The starting design is a 66-residue minibinder that rests mainly by its third helix against the delta subunit of ATP synthase from Clostridium botulinum. All structures and binding outcomes here are calculated by a model, not measured.

Target sequence: MYEYLDRRYALALYEVAEENNKVDEYLKDLKEVVNIIKNSEDICKILKHPEINTSRKKEIFTELFKDKVDDKILSFLLVLIEKDRILYLEEKLKEMEKIYLEKNNMILANVKTVIPLLKEEREELIEKLGNKYNKKIILEEEIDKSIIGGVYVRVGDDVLDGTLSTRLKDIKKMMLKRE

Starting design: EEEEEREREDARLLRELKEASDNGDIEEAERILRRILRRGNPIAILIALAFMRVFEWRMRRRRRRQ

Computed backbone of the complex, before any changes:
Amino acid sequence: MYEYLDRRYALALYEVAEENNKVDEYLKDLKEVVNIIKNSEDICKILKHPEINTSRKKEIFTELFKDKVDDKILSFLLVLIEKDRILYLEEKLKEMEKIYLEKNNMILANVKTVIPLLKEEREELIEKLGNKYNKKIILEEEIDKSIIGGVYVRVGDDVLDGTLSTRLKDIKKMMLKRE
Amino acid sequence: EEEEEREREDARLLRELKEASDNGDIEEAERILRRILRRGNPIAILIALAFMRVFEWRMRRRRRRQ
Repeated sequence: MYEYLDRRYALALYEVAEENNKVDEYLKDLKEVVNIIKNSEDICKILKHPEINTSRKKEIFTELFKDKVDDKILSFLLVLIEKDRILYLEEKLKEMEKIYLEKNNMILANVKTVIPLLKEEREELIEKLGNKYNKKIILEEEIDKSIIGGVYVRVGDDVLDGTLSTRLKDIKKMMLKRE
Repeated sequence: EEEEEREREDARLLRELKEASDNGDIEEAERILRRILRRGNPIAILIALAFMRVFEWRMRRRRRRQ
């Protein structure tokens, strides 16, 4: 139930962002606010403080963020404070990012490698995954020297290995030769 | 009554801190923050520190655009 509500809030904000042609700006603003709240014990203490009521929390957030983020981002934060959901702001961001990918026919691929991918290897992986999923691939690369086999790829819930994807075999061979 | 006057002075200092932050005046913001800290109101201190956090974030954001 809460995940359904998270998506409903995220979709509403996304649609406002689309109407204003500011989807990237809204995502950037929201990511920065999430990071500030996550890394600020002071803001978290304000949000949890037993002597600070909801109205006062909304006043404080208005003073903190008015004219620093888009007015619709501020309005979204104030709604979450009113509904006592502001501490779960990151979950709303994650849903908005999922909606962004869906609307743009994109999919996220998490790639772990022992050494950094070369430009040609990156381009080949994007092409092969794009053909497999019929979507634009967004790679998130991570170096993990502990992995066996040199390459690990996950797309959504799918984990790819050499037996499931012949296109990955060539990339794994190229990376293993470079060791 | 005295408690209400203390709260009003802290509120005034917080508004001055916000103004200094909006103007990019780091030295004035730090002077006001120190005054709030010396006054000792825990809630005012939390709010002031939150303002300084957002101020620092905004200054980093401006440098990336230049």

Along that helix, binder Ile43, Leu46, Ile47, Ala50, Phe51, Val54 and Trp57 cover a largely nonpolar surface that includes target Ile36, Ile43, Ile46, Ile52, Ile60, Leu64 and Phe65. The arginine-rich tail reaches target Asp29 and Glu32. From the first helix, binder Lys18 lies against target Glu63, and binder Asp22 forms a salt bridge with target Lys68. Each trial edits the template, meaning the best design so far.

What happens when K18I, F51Y and R61K are made together? The variant is a poorer predicted binder. Ile18 only grazes target Glu63, while Tyr51 keeps the phenylalanine's contacts. Lys61 still pairs with target Glu32 but loses the arginine's salt bridge to Asp29 and its hydrogen bond to the Lys68 backbone. The thinner contacts may explain the decline, though no single edit can be blamed.

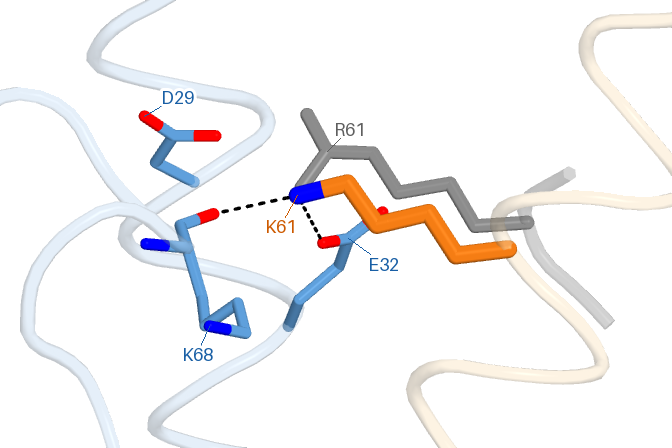
R61K near target Asp29, Glu32 and Lys68, with the old side chain gray, the new one orange and target residues blue. Here and below, any dashes link polar atoms that lie close in one sampled model; a bond that most other predictions lack is treated as absent in the text.

How does the combination L49N, W57I and R58Y fare? It is predicted to strengthen binding, and all three edits enter the template. Binder Arg58 sat beside the like-charged target Lys68. Tyr58 removes that pairing, lies against target Glu32, Ile36, Phe65 and Lys68, and takes over the hydrogen bond to Glu32 from binder Trp57. The smaller Ile57 retains target Ile36, and Asn49 still meets target Asp42. A well-seated ring in place of a repelled charge is a plausible reason, but the credit belongs to the set.

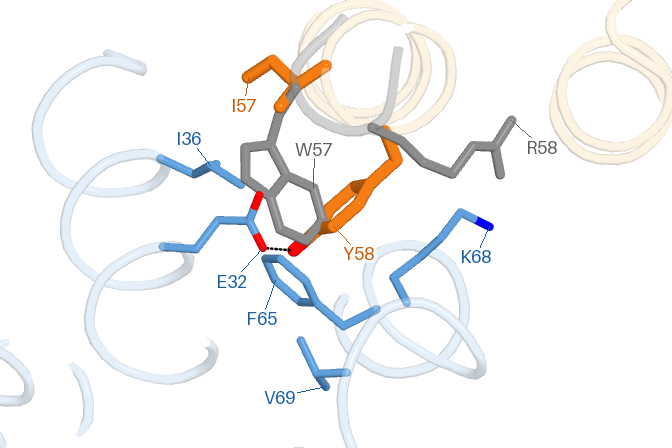
R58Y and W57I beside target Glu32, Ile36, Phe65, Lys68 and Val69.

What comes of pairing F51Y with R61E? The pair is predicted to be tolerated, with no real change, and the template stays. Tyr51 touches target Glu63 and Leu64 as before. Glu61 turns a salt bridge with target Glu32 into a meeting of like charges. Unless the edits offset each other, that bridge seems to matter little.

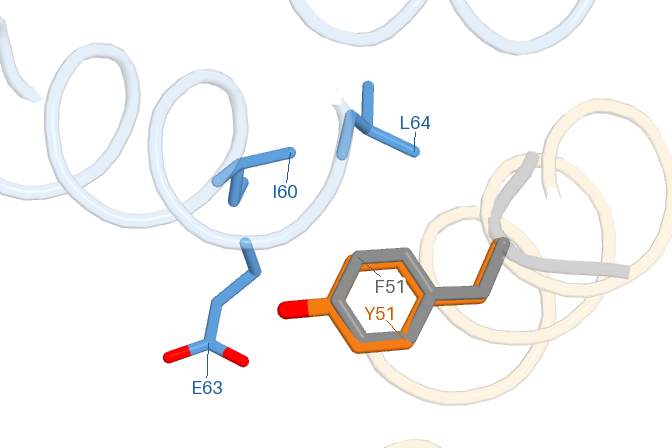
F51Y beside target Ile60, Glu63 and Leu64.

What is the effect of K18G, L46F and V54L? By the model, the variant is far less likely to bind, and it cannot be placed reliably on the target. In the template, Lys18 touches target Glu63, Leu46 fits among target Asp42, Lys45 and Ile46, and Val54 meets target Leu64. Glycine may destabilize the first helix, or the larger side chains may crowd the interface, but there are no dependable new contacts to decide the matter.

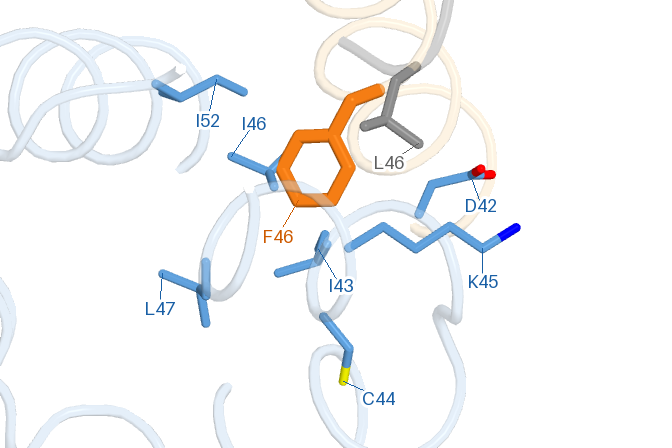
L46F, with the variant laid onto the earlier design's pose, among target residues including Asp42, Lys45 and Ile46.

And L46E alone? It is computed to be strongly unfavorable, again leaving the pose uncertain. Glutamate would put a negative charge beside target Asp42 and against nonpolar Ile46, a likely poor substitute for leucine even with target Lys45 nearby. This single edit marks binder position 46 as sensitive.

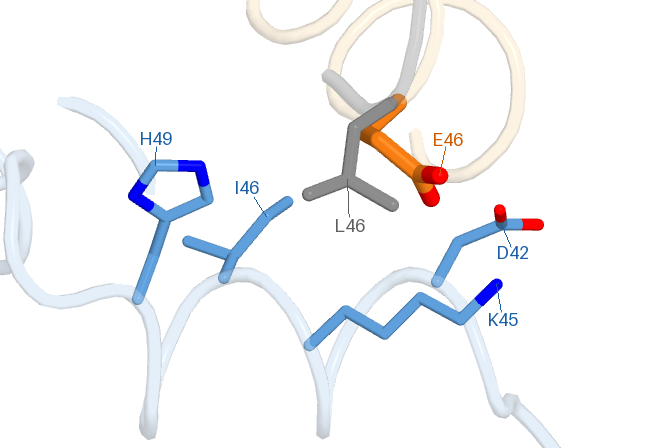
L46E near target Asp42, Lys45, Ile46 and His49.

Where do F51Y and R53F lead? They give a better predicted binder, which becomes the template. Arg53 only brushed target Asn39 and Ser40, whereas Phe53 settles against both and reaches target Ile36. Tyr51 keeps the same neighbors as Phe51. The added ring contact at 53 is the likelier source of the gain, although that edit is not tested alone.

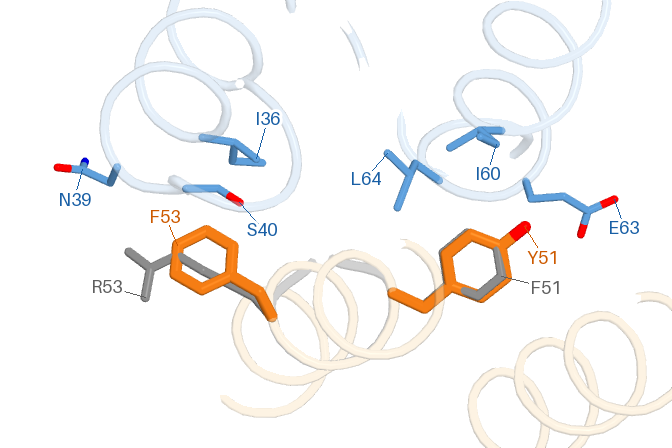
F51Y and R53F with target Ile36, Asn39, Ser40, Ile60, Glu63 and Leu64.

What does the model make of L46F, F53Y and Y58L? The trio is predicted to be severely damaging, and no trustworthy pose emerges. It alters the leucine against target Ile46, adds a hydroxyl to the ring by target Ile36, and removes the tyrosine that hydrogen-bonds to target Glu32. Both variants carrying Phe46 fare badly, which suggests a poor fit, but each has other edits.

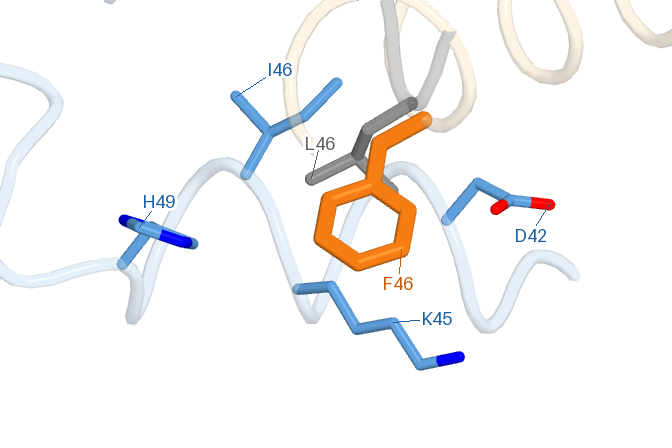
L46F near target Asp42, Lys45, Ile46 and His49.

How do F53L, V54L and R61S compare with the template? Together they are predicted to weaken binding greatly. Leu53 keeps target Ser40 but gives up Ile36 and Asn39, and Ser61 loses the bridge to target Glu32. Leu54 reaches further than valine, adding target Ile36 and Phe65, while binder Tyr58 loses touch with Ile36. The larger residue may be displacing a useful neighbor, so extra contacts at one position need not help the whole.

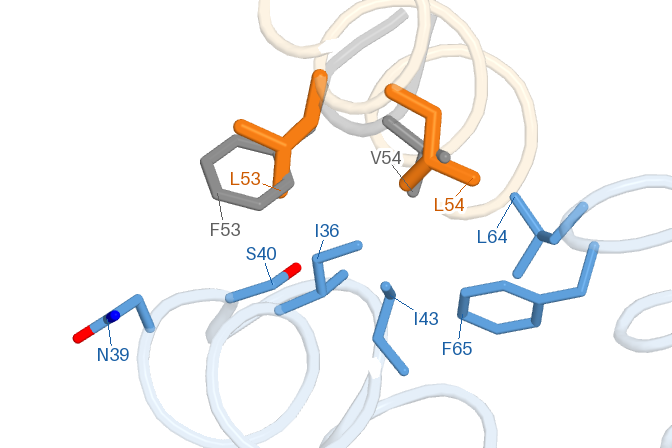
V54L and F53L among target Ile36, Asn39, Ser40, Ile43, Leu64 and Phe65.

What about L33H, in the binder's second helix? This edit is computed to be favorable and is carried forward. Neither leucine nor histidine makes steady contact with the target. Elsewhere, binder Asn49 regains target Asp42 and binder Phe55 meets target Leu64. A subtle change in how the helices sit is possible, but direct contacts do not explain the gain.

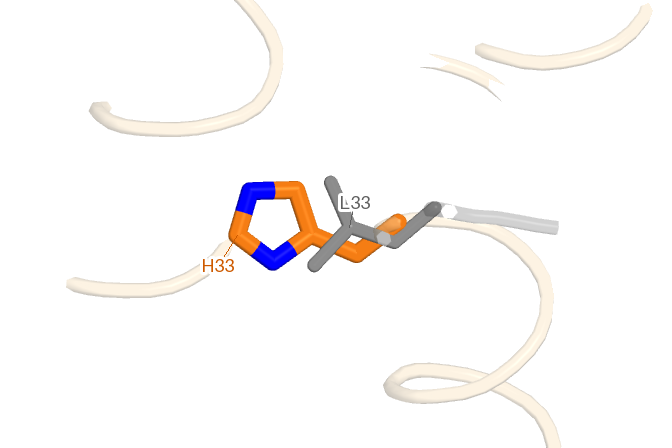
L33H, with no target residue close enough to be drawn.

What follows from N49R with Y58R? The result is a much poorer predicted binder. Arg49 gains a salt bridge with target Asp42 but also comes near the positive Lys45. Arg58 hydrogen-bonds to the backbone of target Leu64, yet surrenders the tyrosine's contacts with Glu32 and Ile36 and again faces Lys68. This fits the earlier gain with Tyr58, although position 49 changes in both trials.

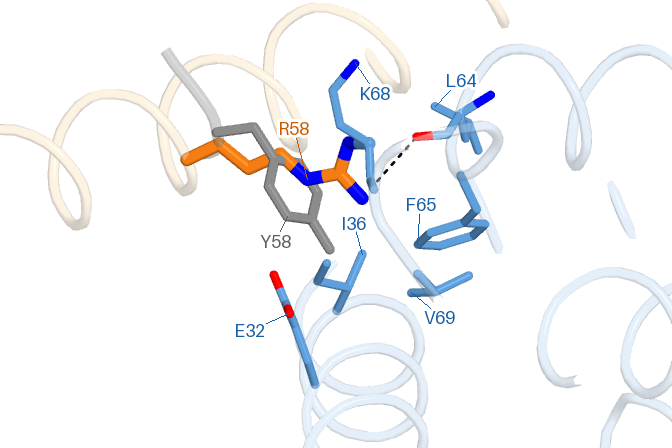
Y58R near target Glu32, Ile36, Leu64, Phe65, Lys68 and Val69.

How does R6K turn out? Predicted binding is essentially unchanged, and the edit is not kept. Both side chains are positive, and neither steadily touches the target from this end of the first helix.

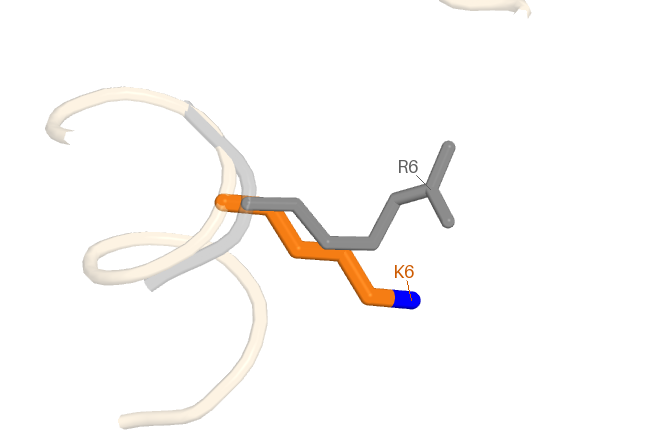
R6K, with no target residue near enough to be shown.

What does D22A do? It makes the design less likely to bind, by the model. Alanine cannot form the aspartate's salt bridge with target Lys68, and binder Phe55 also slips from target Leu64. A new bridge between binder Lys18 and target Glu63 appears not to compensate. Asp22 probably helps secure the first helix at the edge of the site.

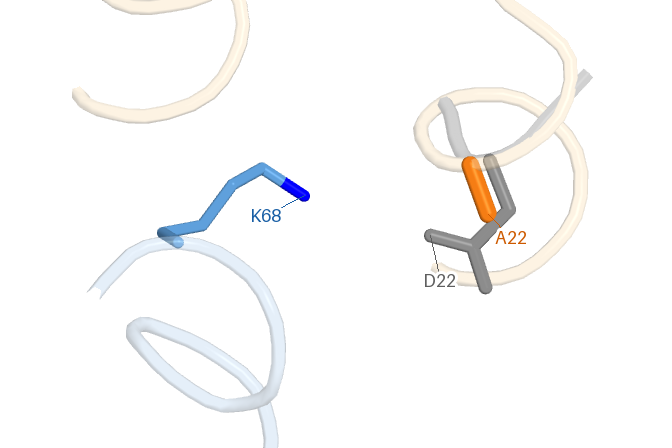
D22A opposite target Lys68.

And if R6K, D22A and R61K are combined? That is predicted to weaken binding. Lys6 stays clear of the target and Lys61 preserves the bridge to target Glu32, but Ala22 again abandons target Lys68. Since D22A is unfavorable alone, it could account for this result.

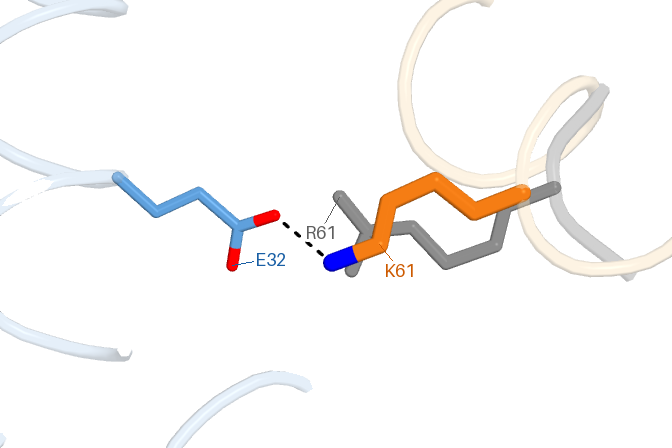
R61K opposite target Glu32.

How does R61K behave by itself? The model finds it about as likely to bind as the template, which stays. Lysine pairs with target Glu32 just as arginine does. This supports the inference that D22A causes the decline in the preceding trial.

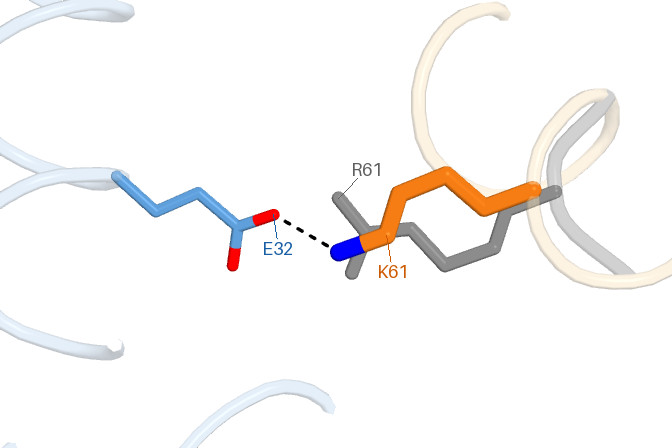
R61K as a single edit, with target Glu32.

What results from E7R, K18I and M59E? The set is computed to be highly unfavorable, and the pose shifts. Ile18 loses the lysine's contact with target Glu63, including a hydrogen bond to its backbone. Arg7, at a position previously clear of the target, skims target Pro116 and Leu118, while position 59 makes no steady contact before or after. Binder Asp22, Ile43 and Phe55 lose target Lys68, Ile52 and Leu64, respectively. Which edit moves the binder is unresolved.

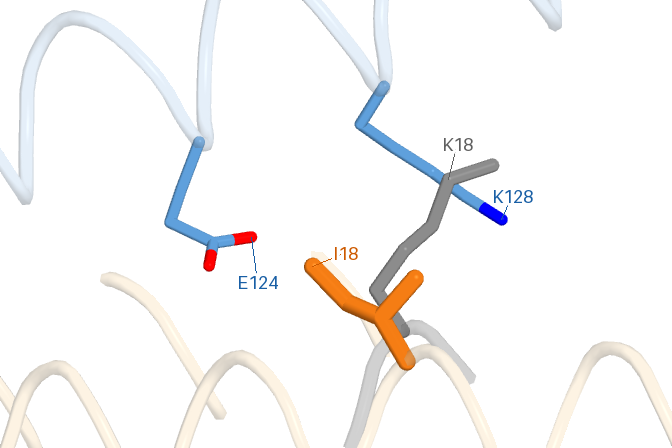
K18I, with the old binder laid onto the new pose, near target Glu124 and Lys128.

What happens when K18I is joined by S21K? The pair is predicted to be damaging. Ile18 touches target Glu63 but its side chain cannot donate a hydrogen bond, and Lys21 only just reaches that residue, which Ser21 did not contact. The bridge from binder Asp22 to target Lys68 also disappears. Every variant replacing Lys18 falls behind, which suggests that lysine is useful, though it is never changed alone.

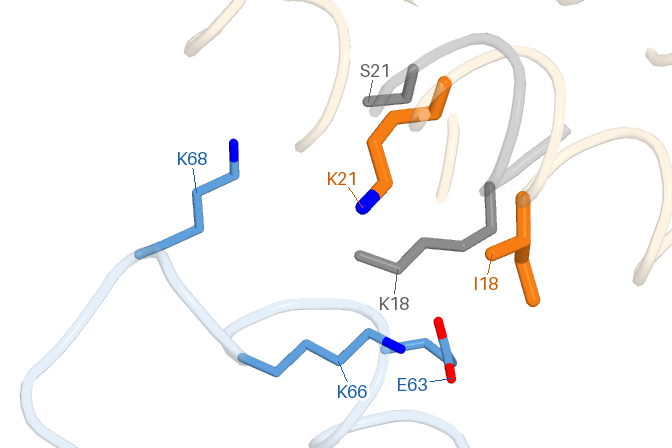
K18I and S21K near target Glu63, Lys66 and Lys68.

What is the outcome of F55R? The variant is less likely to bind, by the model. Phe55 lies against target Glu63 and Leu64, whereas Arg55 holds no steady contact, even with that glutamate nearby. Binder Asp22 loses its bridge to target Lys68, and binder Tyr58 its hydrogen bond to target Glu32. The ring may therefore both cover nonpolar surface and steady its neighbors.

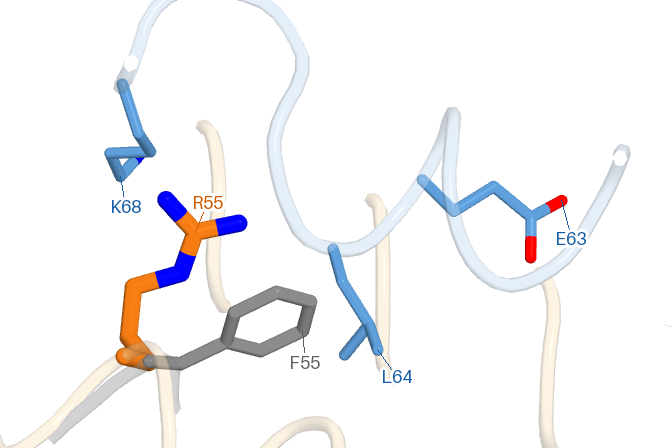
F55R beside target Glu63, Leu64 and Lys68.

The best design overall carries L33H, L49N, F51Y, R53F, W57I and R58Y. It is a far better predicted binder than the start, with a confidently modelled interface.

Final design: EEEEEREREDARLLRELKEASDNGDIEEAERIHRRILRRGNPIAILIANAYMFVFEIYMRRRRRRQ

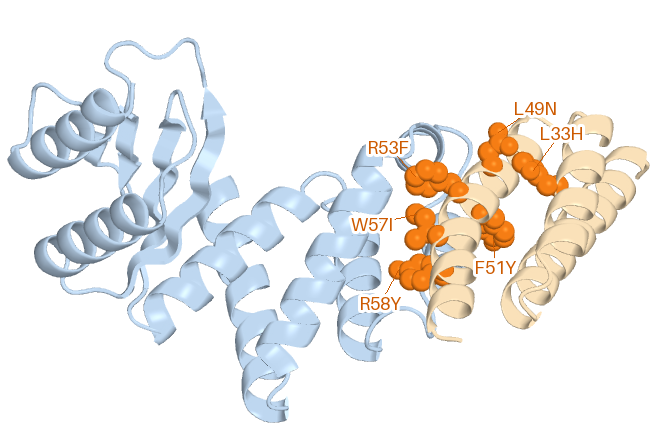
The final complex, with the target pale blue, the binder pale orange and side chains that differ from the start as orange spheres.

For this target, the predictions favor a third helix with a largely nonpolar face. Binder Leu46 belongs against target Ile46, flanked by the untested binder Ile43 and Ile47. Aromatic rings are favored at binder positions 53 and 58, around target Ile36, and at 55, against target Leu64, with Tyr58 also hydrogen-bonding to target Glu32. Compact Val54 and Ile57 sit among them, and position 51 appears to accept phenylalanine or tyrosine. At the rim, the predictions favor binder Asp22 opposite target Lys68 and, less certainly, binder Lys18 by target Glu63. Position 61 is permissive, and His33 helps for reasons that remain unclear. The model disfavors glutamate at 46, arginine at 55 and alanine at 22. Evidence from combined edits also argues against greater bulk at 46 or 54 and a positive charge at 58.